# A nanobody against an Mrr domain: reading the interface edit by edit

The target, a bacterial type IV restriction endonuclease Mrr domain-containing protein: MVYKHNQLSKAGMFEIDKLTGDDFEKYLAILFEKLGYKVQIVGSHKGDYGTDLIIEKQGVRTAVQAKCWHNPVGIKSIQEVYGSLHIYNSTKALVVTNNYFTHQAKLLAETNNVELWDRDLLAKTILSTTV

The starting nanobody: EVQLAESGGGLVEPGGSLRLSCAASGRTSDILEMGWGRQAPGKQRELVATITKNGITIYVDSVKGRFTISRDNAKNTVYLQMNSLKPEDTAVYYCNAYSETERSDDVRSWGQGTQVTVSS

Predicted starting complex, target first:
């Protein structure tokens, strides 16, 4: 399902669940802009550095990995975004998913100061920005 | 494992109301969200409403303003209040639960379903 920008800005969680990875990245760019971030989509290169977006606010750069998956997100995504911080000159890392994280992924993220947005937090954030 | 028991389906005239109930039993402490899907004849099953363990509610657009999902944590039960019912809402309604796991496999459980029929 390919969405126009205007349709993406209005998508609810059930519509988000049907997005491609590329469209999910575009959706998140819209969402982060609504939250006041400067957003750069890094682009998807096979075998590349584990970051899909760079967001910036108040001089703080965050490397973001986006996972639109049918299954819970495991430790590999945490490792990828953490490993890409220096490549993108970022001091913070974030993984965002329409799904949930495994217990081991949550533990690894805590140890490495990687922020996680699971389905619950993403849904809450969407609600706060649809006014 | 999680077992789900639905009730509250039935026949109702357009504009009427029904309240569906779904009681969860078994390993309920791992449930991350519960909700309702529906399947009309000849259609694919669609999710209708979900409530997360932190109380965030999610609805498909066609039911917003008419359906309300709620939860009684003491009874491990979710409810779907369906108001202003339309013939298009006719379907088998399935309770579902999504549980936390250490595997990356999909762990959504589904109930047996309860029929809702809205007929003129």
């Amino acid at each position: 399902m390919v969405y126009k920008h205007n349709q993406l800005s209005k998508a609810g969680m059930f519509e988000i669940d049907k997005l491609t990875g590329d469209d999910f990245e575009k959706y998140l760019a819209i969402l982060f802009e609504k939250l006041g971030y400067k957003v750069q989509i890094v682009g998807s290169h096979k075998g590349d550095y584990g970051t899909d977006l760079i967001i910036e606010k108040q001089g703080v750069r965050t490397a973001v990995q986006a996972k639109c998956w049918h299954n819970p997100v495991g430790i590999k995504s945490i490792q990828e975004v953490y490993g890409s911080l220096h490549i993108y000159n970022s001091t913070k890392a974030l993984v965002v998913t329409n799904n949930y994280f495994t217990h081991q992924a949550k533990l690894l993220a805590e140890t490495n100061n990687v922020e996680l947005w699971d389905r619950d937090l993403l849904a809450k954030t969407i609600l706060s920005t649809t006014v | 494992e999680v077992q789900l028991a639905e009730s509250g389906g039935g026949l109702v005239e357009p504009g009427g109301s029904l309240r569906l109930s779904c009681a969860a039993s078994g390993r309920t402490s791992d449930i991350l969200e519960m909700g309702w899907g529906r399947q009309a004849p000849g259609k694919q099953r669609e999710l209708v409403a979900t409530i997360t363990k932190n109380g965030i509610t999610i609805y498909v657009d066609s039911v917003k303003g008419r359906f309300t999902i709620s939860r009684d944590n003491a009874k491990n039960t979710v409810y779907l209040q369906m108001n202003s019912l339309k013939p298009e809402d006719t379907a088998v309604y399935y309770c579902n639960a999504y549980s936390e796991t250490e595997r990356s496999d999909d762990v959504r459980s589904w109930g047996q379903g309860t029929q809702v029929t809205v007929s003129s």

The target's site combines helical residues, including Met13, Phe14, Arg119, Asp120, Ala123 and Lys124, with loop residues, including His70 to Pro72, Asn99, Tyr100 and Asp118. Numbering runs sequentially along each chain, with no antibody scheme. Edited residues are always the nanobody's, and the residues they touch are the target's.

All structures here are computed, and every effect reflects a model's interface score, not a measurement. Each design is built on and compared with the working design, the best so far.

## CDR1 and CDR2 around the target's Tyr100 and Asp120

What happens with glutamate in place of Leu32, which rests against the target's Tyr100?

Prediction: Modelled affinity decreases sharply, and no reliable pose emerges. The new negative charge may be repelled by the target's nearby Asp118 and Asp120.

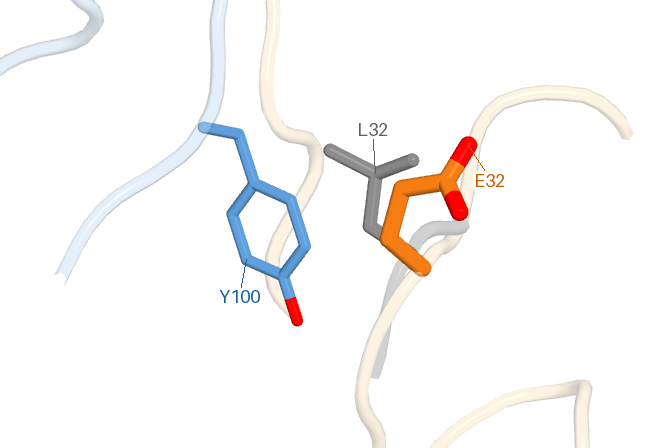
Glutamate at 32 overlaid on the earlier pose beside the target's Tyr100, with the old side chain gray, the new one orange and target residues blue. Only one of the repeated predictions is pictured each time, with dashes for its possible hydrogen bonds; the discussion ignores those that don't recur across predictions.

What about valine in place of Ile56, which lies against Ala123 and Lys124?

Prediction: The score hardly moves, so Ile56 stays. Valine keeps both contacts, suggesting that the extra carbon matters little. The nanobody's Glu102 loses a hydrogen bond to the Gln104 backbone.

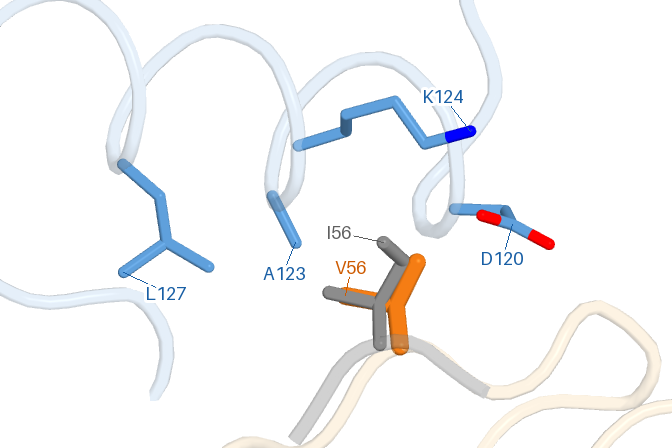
Valine at 56 with the target's Asp120, Ala123 and Lys124.

How does the design fare with serine in place of Thr52, which touches and hydrogen-bonds to Asp120?

Prediction: Computed affinity increases, and this becomes the working design. Serine keeps the hydrogen bond, and shedding the methyl group may let the interface settle differently. The nanobody's Ile56 trades Ala123 for Asp120, its Ile58 reaches Arg119, and its Tyr98 bonds to the His70 backbone, while its Glu33 and Asn54 lose some packing.

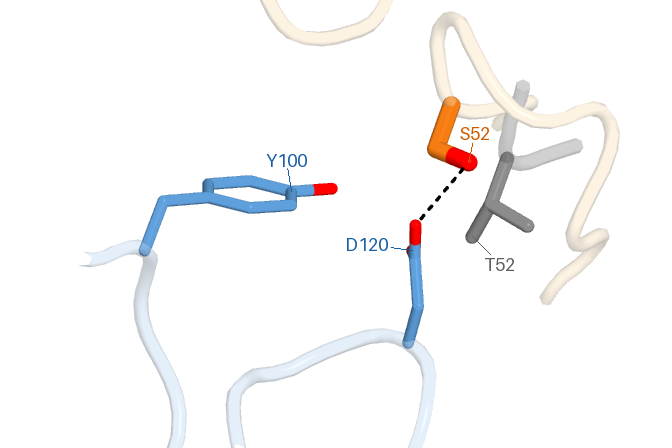
Serine at 52 with the target's Tyr100 and Asp120.

What follows from arginine in place of Leu32, methionine in place of Ser52 and arginine in place of Ile56? The old residues touch Tyr100, Asp120, and Asp120 with Lys124, respectively.

Prediction: The design is far inferior by the score and has no dependable pose. Methionine cannot replace serine's hydrogen bond, and Arg56 could be repelled by the target's Lys124, but the edits cannot be judged separately.

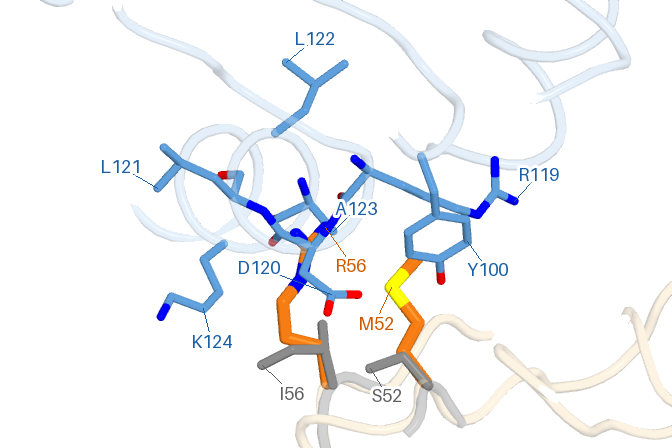
Arginine at 56 and methionine at 52 overlaid on the earlier pose near the target's Asp120 and Lys124.

And glutamine in place of Glu33, glycine in place of Ser52 and tyrosine in place of Glu100? Glu33 hydrogen-bonds to Tyr100 and forms a salt bridge with Arg119, Ser52 bonds to Asp120, and Glu100 grazes Thr102 and His103.

Prediction: A large decrease in predicted affinity follows, with the binding mode unresolved. Removing both a charge partner for Arg119 and a hydroxyl for Asp120 is a plausible cause.

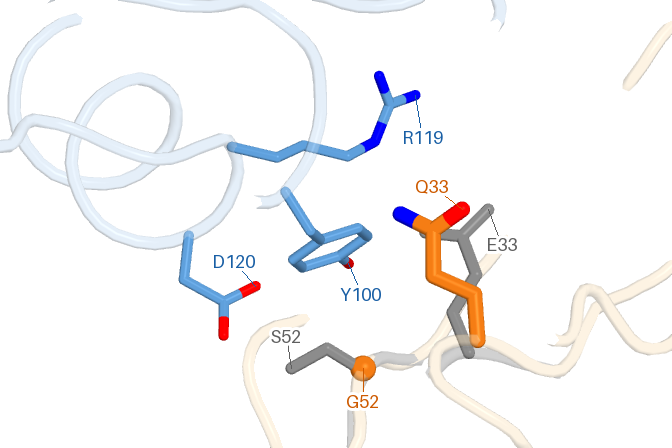
Glutamine at 33 and glycine at 52 overlaid on the earlier pose by the target's Tyr100, Arg119 and Asp120.

## CDR3 and its neighbours across the site

What comes of arginine in place of Leu32, leucine in place of Glu100 and leucine in place of Val107? Leu32 sits on the target's Tyr100, Glu100 skims Thr102 and His103, and Val107 brushes Asn71.

Prediction: This design is superior by the score, and all three edits carry forward. Arg32 still lies on Tyr100 and adds salt bridges to Asp118 and Asp120. Leu100 nestles against Pro72 and Tyr100, whose rings suit a nonpolar partner. Leu107 makes no lasting contact, and the nanobody's Ser104 loses a backbone hydrogen bond to Asn71. This design alone cannot apportion the credit.

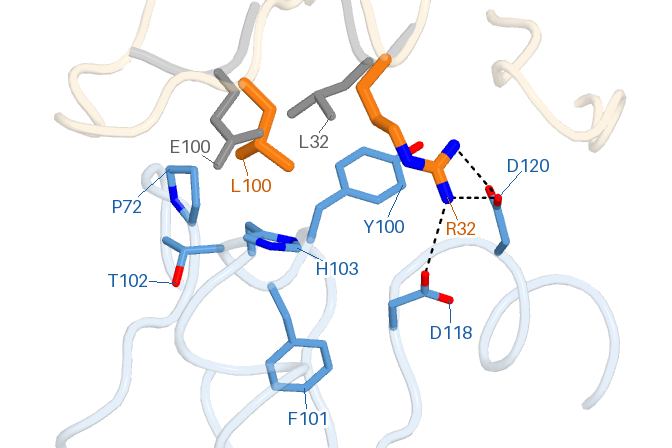
Arginine at 32 and leucine at 100 with the target's Pro72, Tyr100, Asp118 and Asp120.

What about alanine in place of Ser52, arginine in place of Ile58 and leucine in place of Asp106? Ser52 bonds to Asp120, Ile58 fits against Met13, Phe14 and Ala123, and Asp106 just reaches Asn71.

Prediction: Expected affinity decreases steeply, and the model cannot place the nanobody with confidence. The lost hydroxyl and a charge on a hydrophobic patch could both contribute.

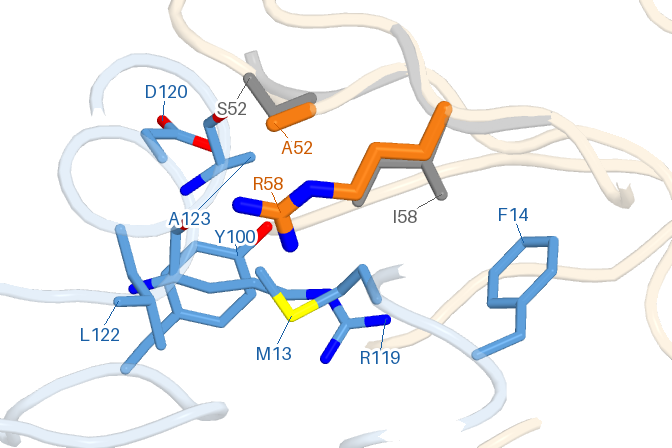
Arginine at 58 and alanine at 52 overlaid on the earlier pose near the target's Met13, Phe14 and Asp120.

What is the effect of aspartate in place of Glu33, serine in place of Tyr98 and glutamate in place of Asp106? Glu33 engages Tyr100 and Arg119, and Asp106 grazes Asn71. Tyr98 lies against Pro72, Asn99 and Tyr100, hydrogen-bonding to Asn99 and the His70 backbone.

Prediction: By the score it is much inferior, with no trustworthy pose. Aspartate may fall short of Arg119, and serine probably cannot fill the ring's space.

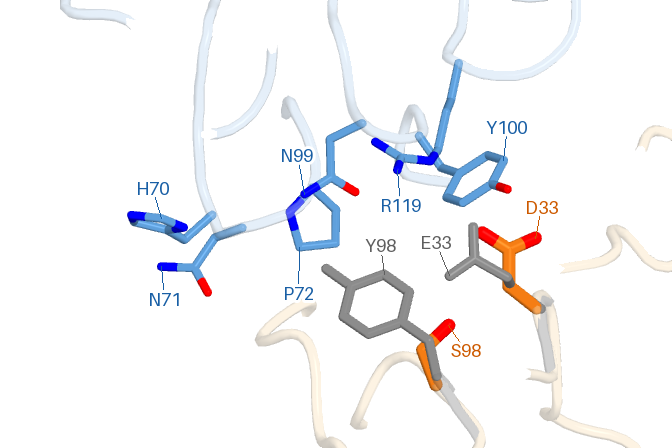
Serine at 98 and aspartate at 33 overlaid on the earlier pose with the target's His70, Pro72, Asn99, Tyr100 and Arg119.

## The target's Met13 and Phe14, and the CDR3 tip

What happens with valine in place of Ile58, the partner of Met13, Phe14 and Ala123?

Prediction: Modelled affinity decreases. Valine keeps Met13 and Phe14 but loses Ala123, so isoleucine's extra reach seems useful here.

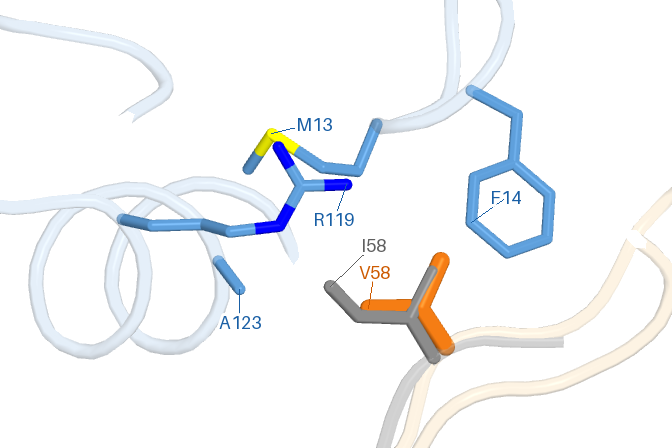
Valine at 58 with the target's Met13, Phe14 and Ala123.

What if valine in place of Ile58 comes with asparagine in place of Glu33 and alanine in place of Ser52? These edits involve the Met13 patch, the bonds to Tyr100 and Arg119, and the bond to Asp120.

Prediction: The design is far inferior by the score, and its pose is uncertain. Since valine alone costs less, the lost charge or hydroxyl probably adds to the damage.

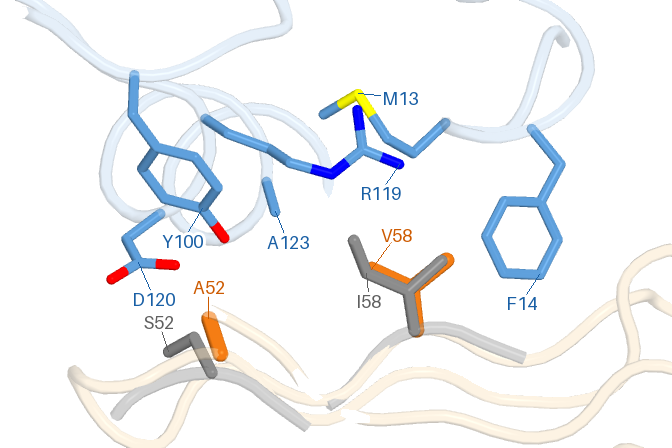
Valine at 58 and alanine at 52 overlaid on the earlier pose by the target's Met13, Phe14 and Asp120.

And valine in place of Ile58 with asparagine in place of both Ser104 and Asp106? Ile58 covers the Met13 patch, Ser104 skims Pro72 and Thr102, and Asp106 brushes Asn71.

Prediction: Computed affinity decreases greatly, and the nanobody docks differently. Val58 now meets Gly12, Ile16 and Tyr27, Asn106 bonds to the backbone of the target's Glu33, and Asn104 finds no stable partner. The contacts do not explain the move.

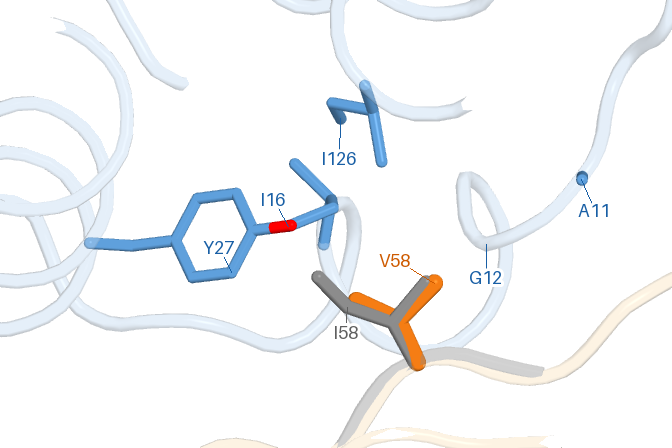
Valine at 58 near the target's Gly12, Ile16 and Tyr27, with the earlier binder overlaid on this design's pose.

How does the design respond to arginine in place of Asp105, which only grazes Asn71?

Prediction: There is a large decrease in predicted affinity. The pose shifts, Arg105 has no consistent partner, and the nanobody's Leu100 leaves the target's Tyr100. The charge reversal may disturb CDR3 indirectly.

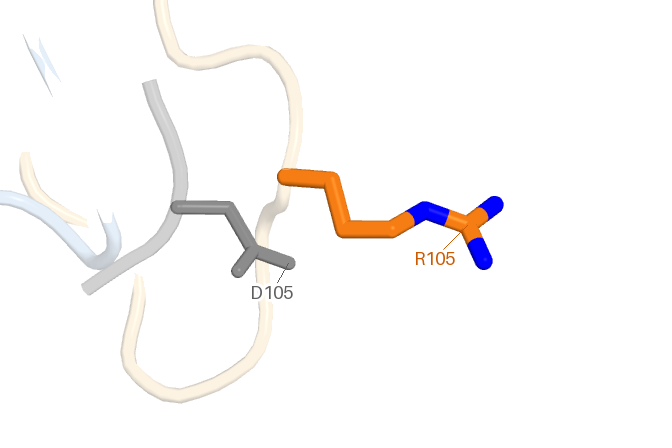
Arginine at 105, with the earlier binder overlaid on this design's pose and no target residue close enough to draw.

What about lysine in place of Ile58, again facing Met13, Phe14 and Ala123?

Prediction: Lysine is far inferior by the score and yields no credible pose. A charged group probably suits this nonpolar surface poorly, especially near the target's Arg119.

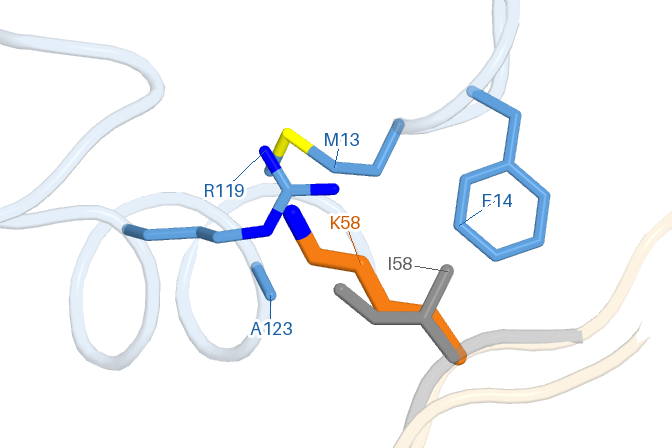
Lysine at 58 overlaid on the earlier pose with the target's Met13, Phe14, Arg119 and Ala123.

## Around the target's Pro72 and Tyr100

What happens with methionine in place of Leu100, which rests on the target's Pro72 and Tyr100?

Prediction: Expected affinity is about level, and leucine stays. Methionine makes the same contacts, as befits a nonpolar side chain of similar size.

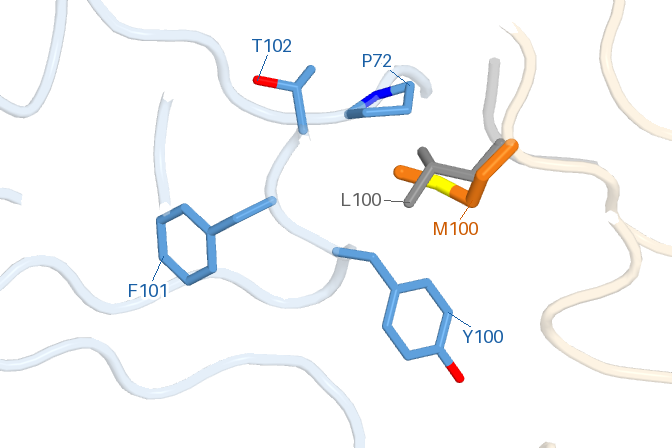
Methionine at 100 with the target's Pro72 and Tyr100.

And glutamate in place of Asp105, at the edge of Asn71?

Prediction: The score is essentially unchanged, so aspartate remains. Glutamate makes no lasting contact. Set beside the arginine result, this suggests that charge matters more here than exact length.

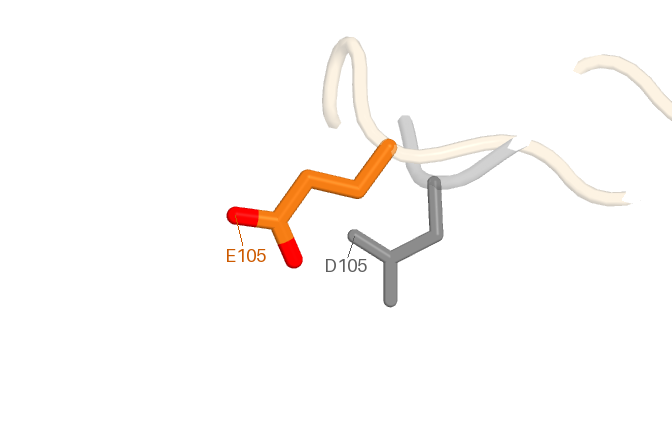
Glutamate at 105, with no target residue close enough to draw.

What comes of lysine in place of Arg32, which lies on Tyr100 and pairs with Asp118 and Asp120?

Prediction: Modelled affinity holds roughly steady, and arginine is retained. Lysine still touches Tyr100 but lacks both salt bridges and approaches the target's Lys106, while the nanobody's Glu33 loses its bond to Tyr100. Those bridges therefore seem dispensable.

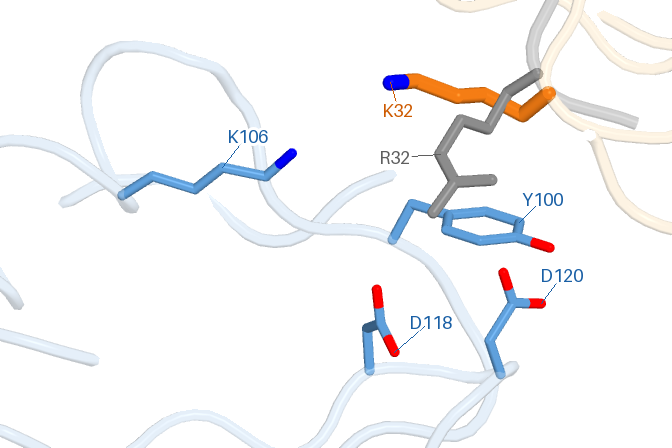
Lysine at 32 with the target's Tyr100, Lys106, Asp118 and Asp120.

What about glutamate in place of Leu100, restoring the starting residue where leucine meets Pro72 and Tyr100?

Prediction: Computed affinity decreases. Glutamate holds no steady contact, and the nanobody's Arg32 loses both salt bridges, though its Leu107 gains Asn71. This reversal suggests that Leu100 contributed to the earlier three-edit gain.

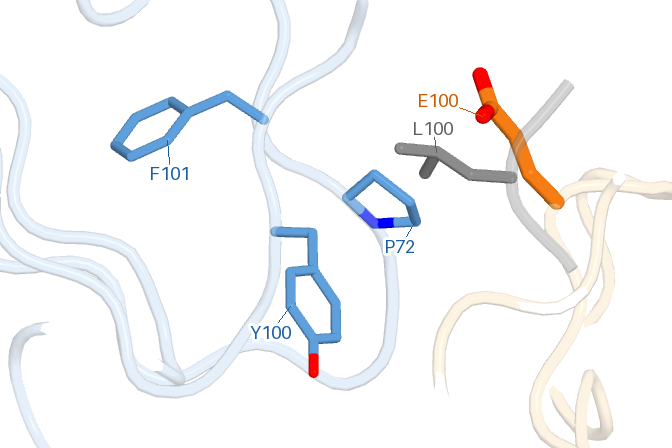
Glutamate at 100 with the target's Pro72, Tyr100 and Phe101.

What is the effect of threonine in place of Leu100, against the same two rings?

Prediction: Threonine is much inferior by the score. It still touches both rings, and the nanobody's Arg32 loses only its Asp120 bridge, so the contacts do not explain so large a drop. A short, polar side chain may simply fit less well.

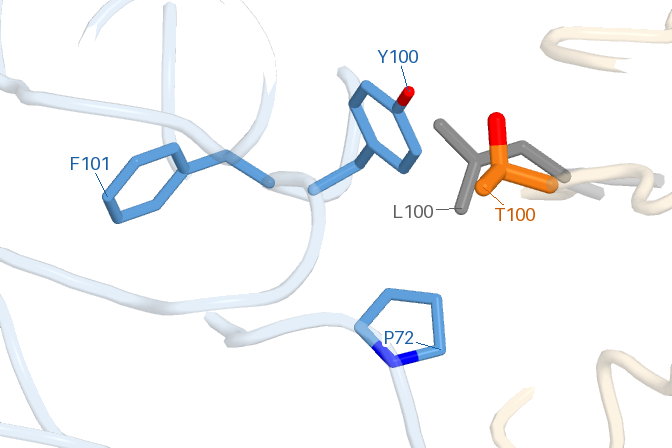
Threonine at 100 with the target's Pro72, Tyr100 and Phe101.

## What this target wants

The best design overall carries Arg32, Ser52, Leu100 and Leu107. It is superior to the start by the score and has a confidently predicted interface.

Its sequence: EVQLAESGGGLVEPGGSLRLSCAASGRTSDIREMGWGRQAPGKQRELVATISKNGITIYVDSVKGRFTISRDNAKNTVYLQMNSLKPEDTAVYYCNAYSLTERSDDLRSWGQGTQVTVSS

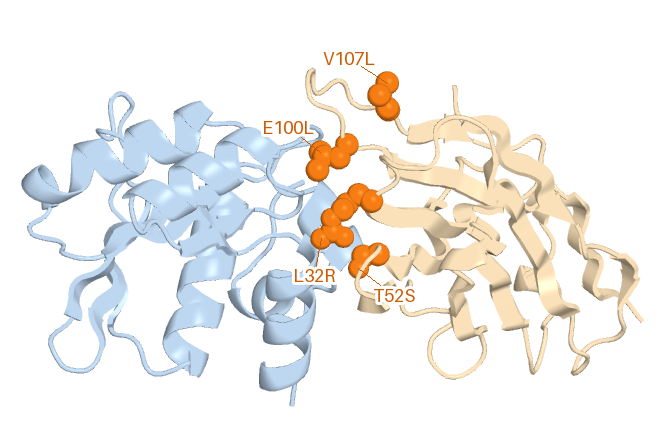
The whole final complex, with the target pale blue, the nanobody pale orange and side chains that differ from the start as orange spheres.

The predictions favor nonpolar side chains of adequate reach on two patches: isoleucine at nanobody position 58 against the target's Met13, Phe14 and Ala123, and leucine or methionine at 100 against its Pro72 and Tyr100. Between them, they favor serine at 52 bonding to Asp120, arginine or lysine at 32 lying on Tyr100, and isoleucine or valine at 56.

The nanobody's Glu33 and Tyr98 look worth keeping, though they were changed only in combinations. Its Asn54 also bonds to Asp120, and its Leu47, Thr50 and Val60 meet Phe14, but these remain untested.

The predictions disfavor glutamate at 32, lysine or valine at 58, glutamate or threonine at 100, and arginine at 105. Every design lacking a hydroxyl at 52 also scores poorly, though always alongside other edits.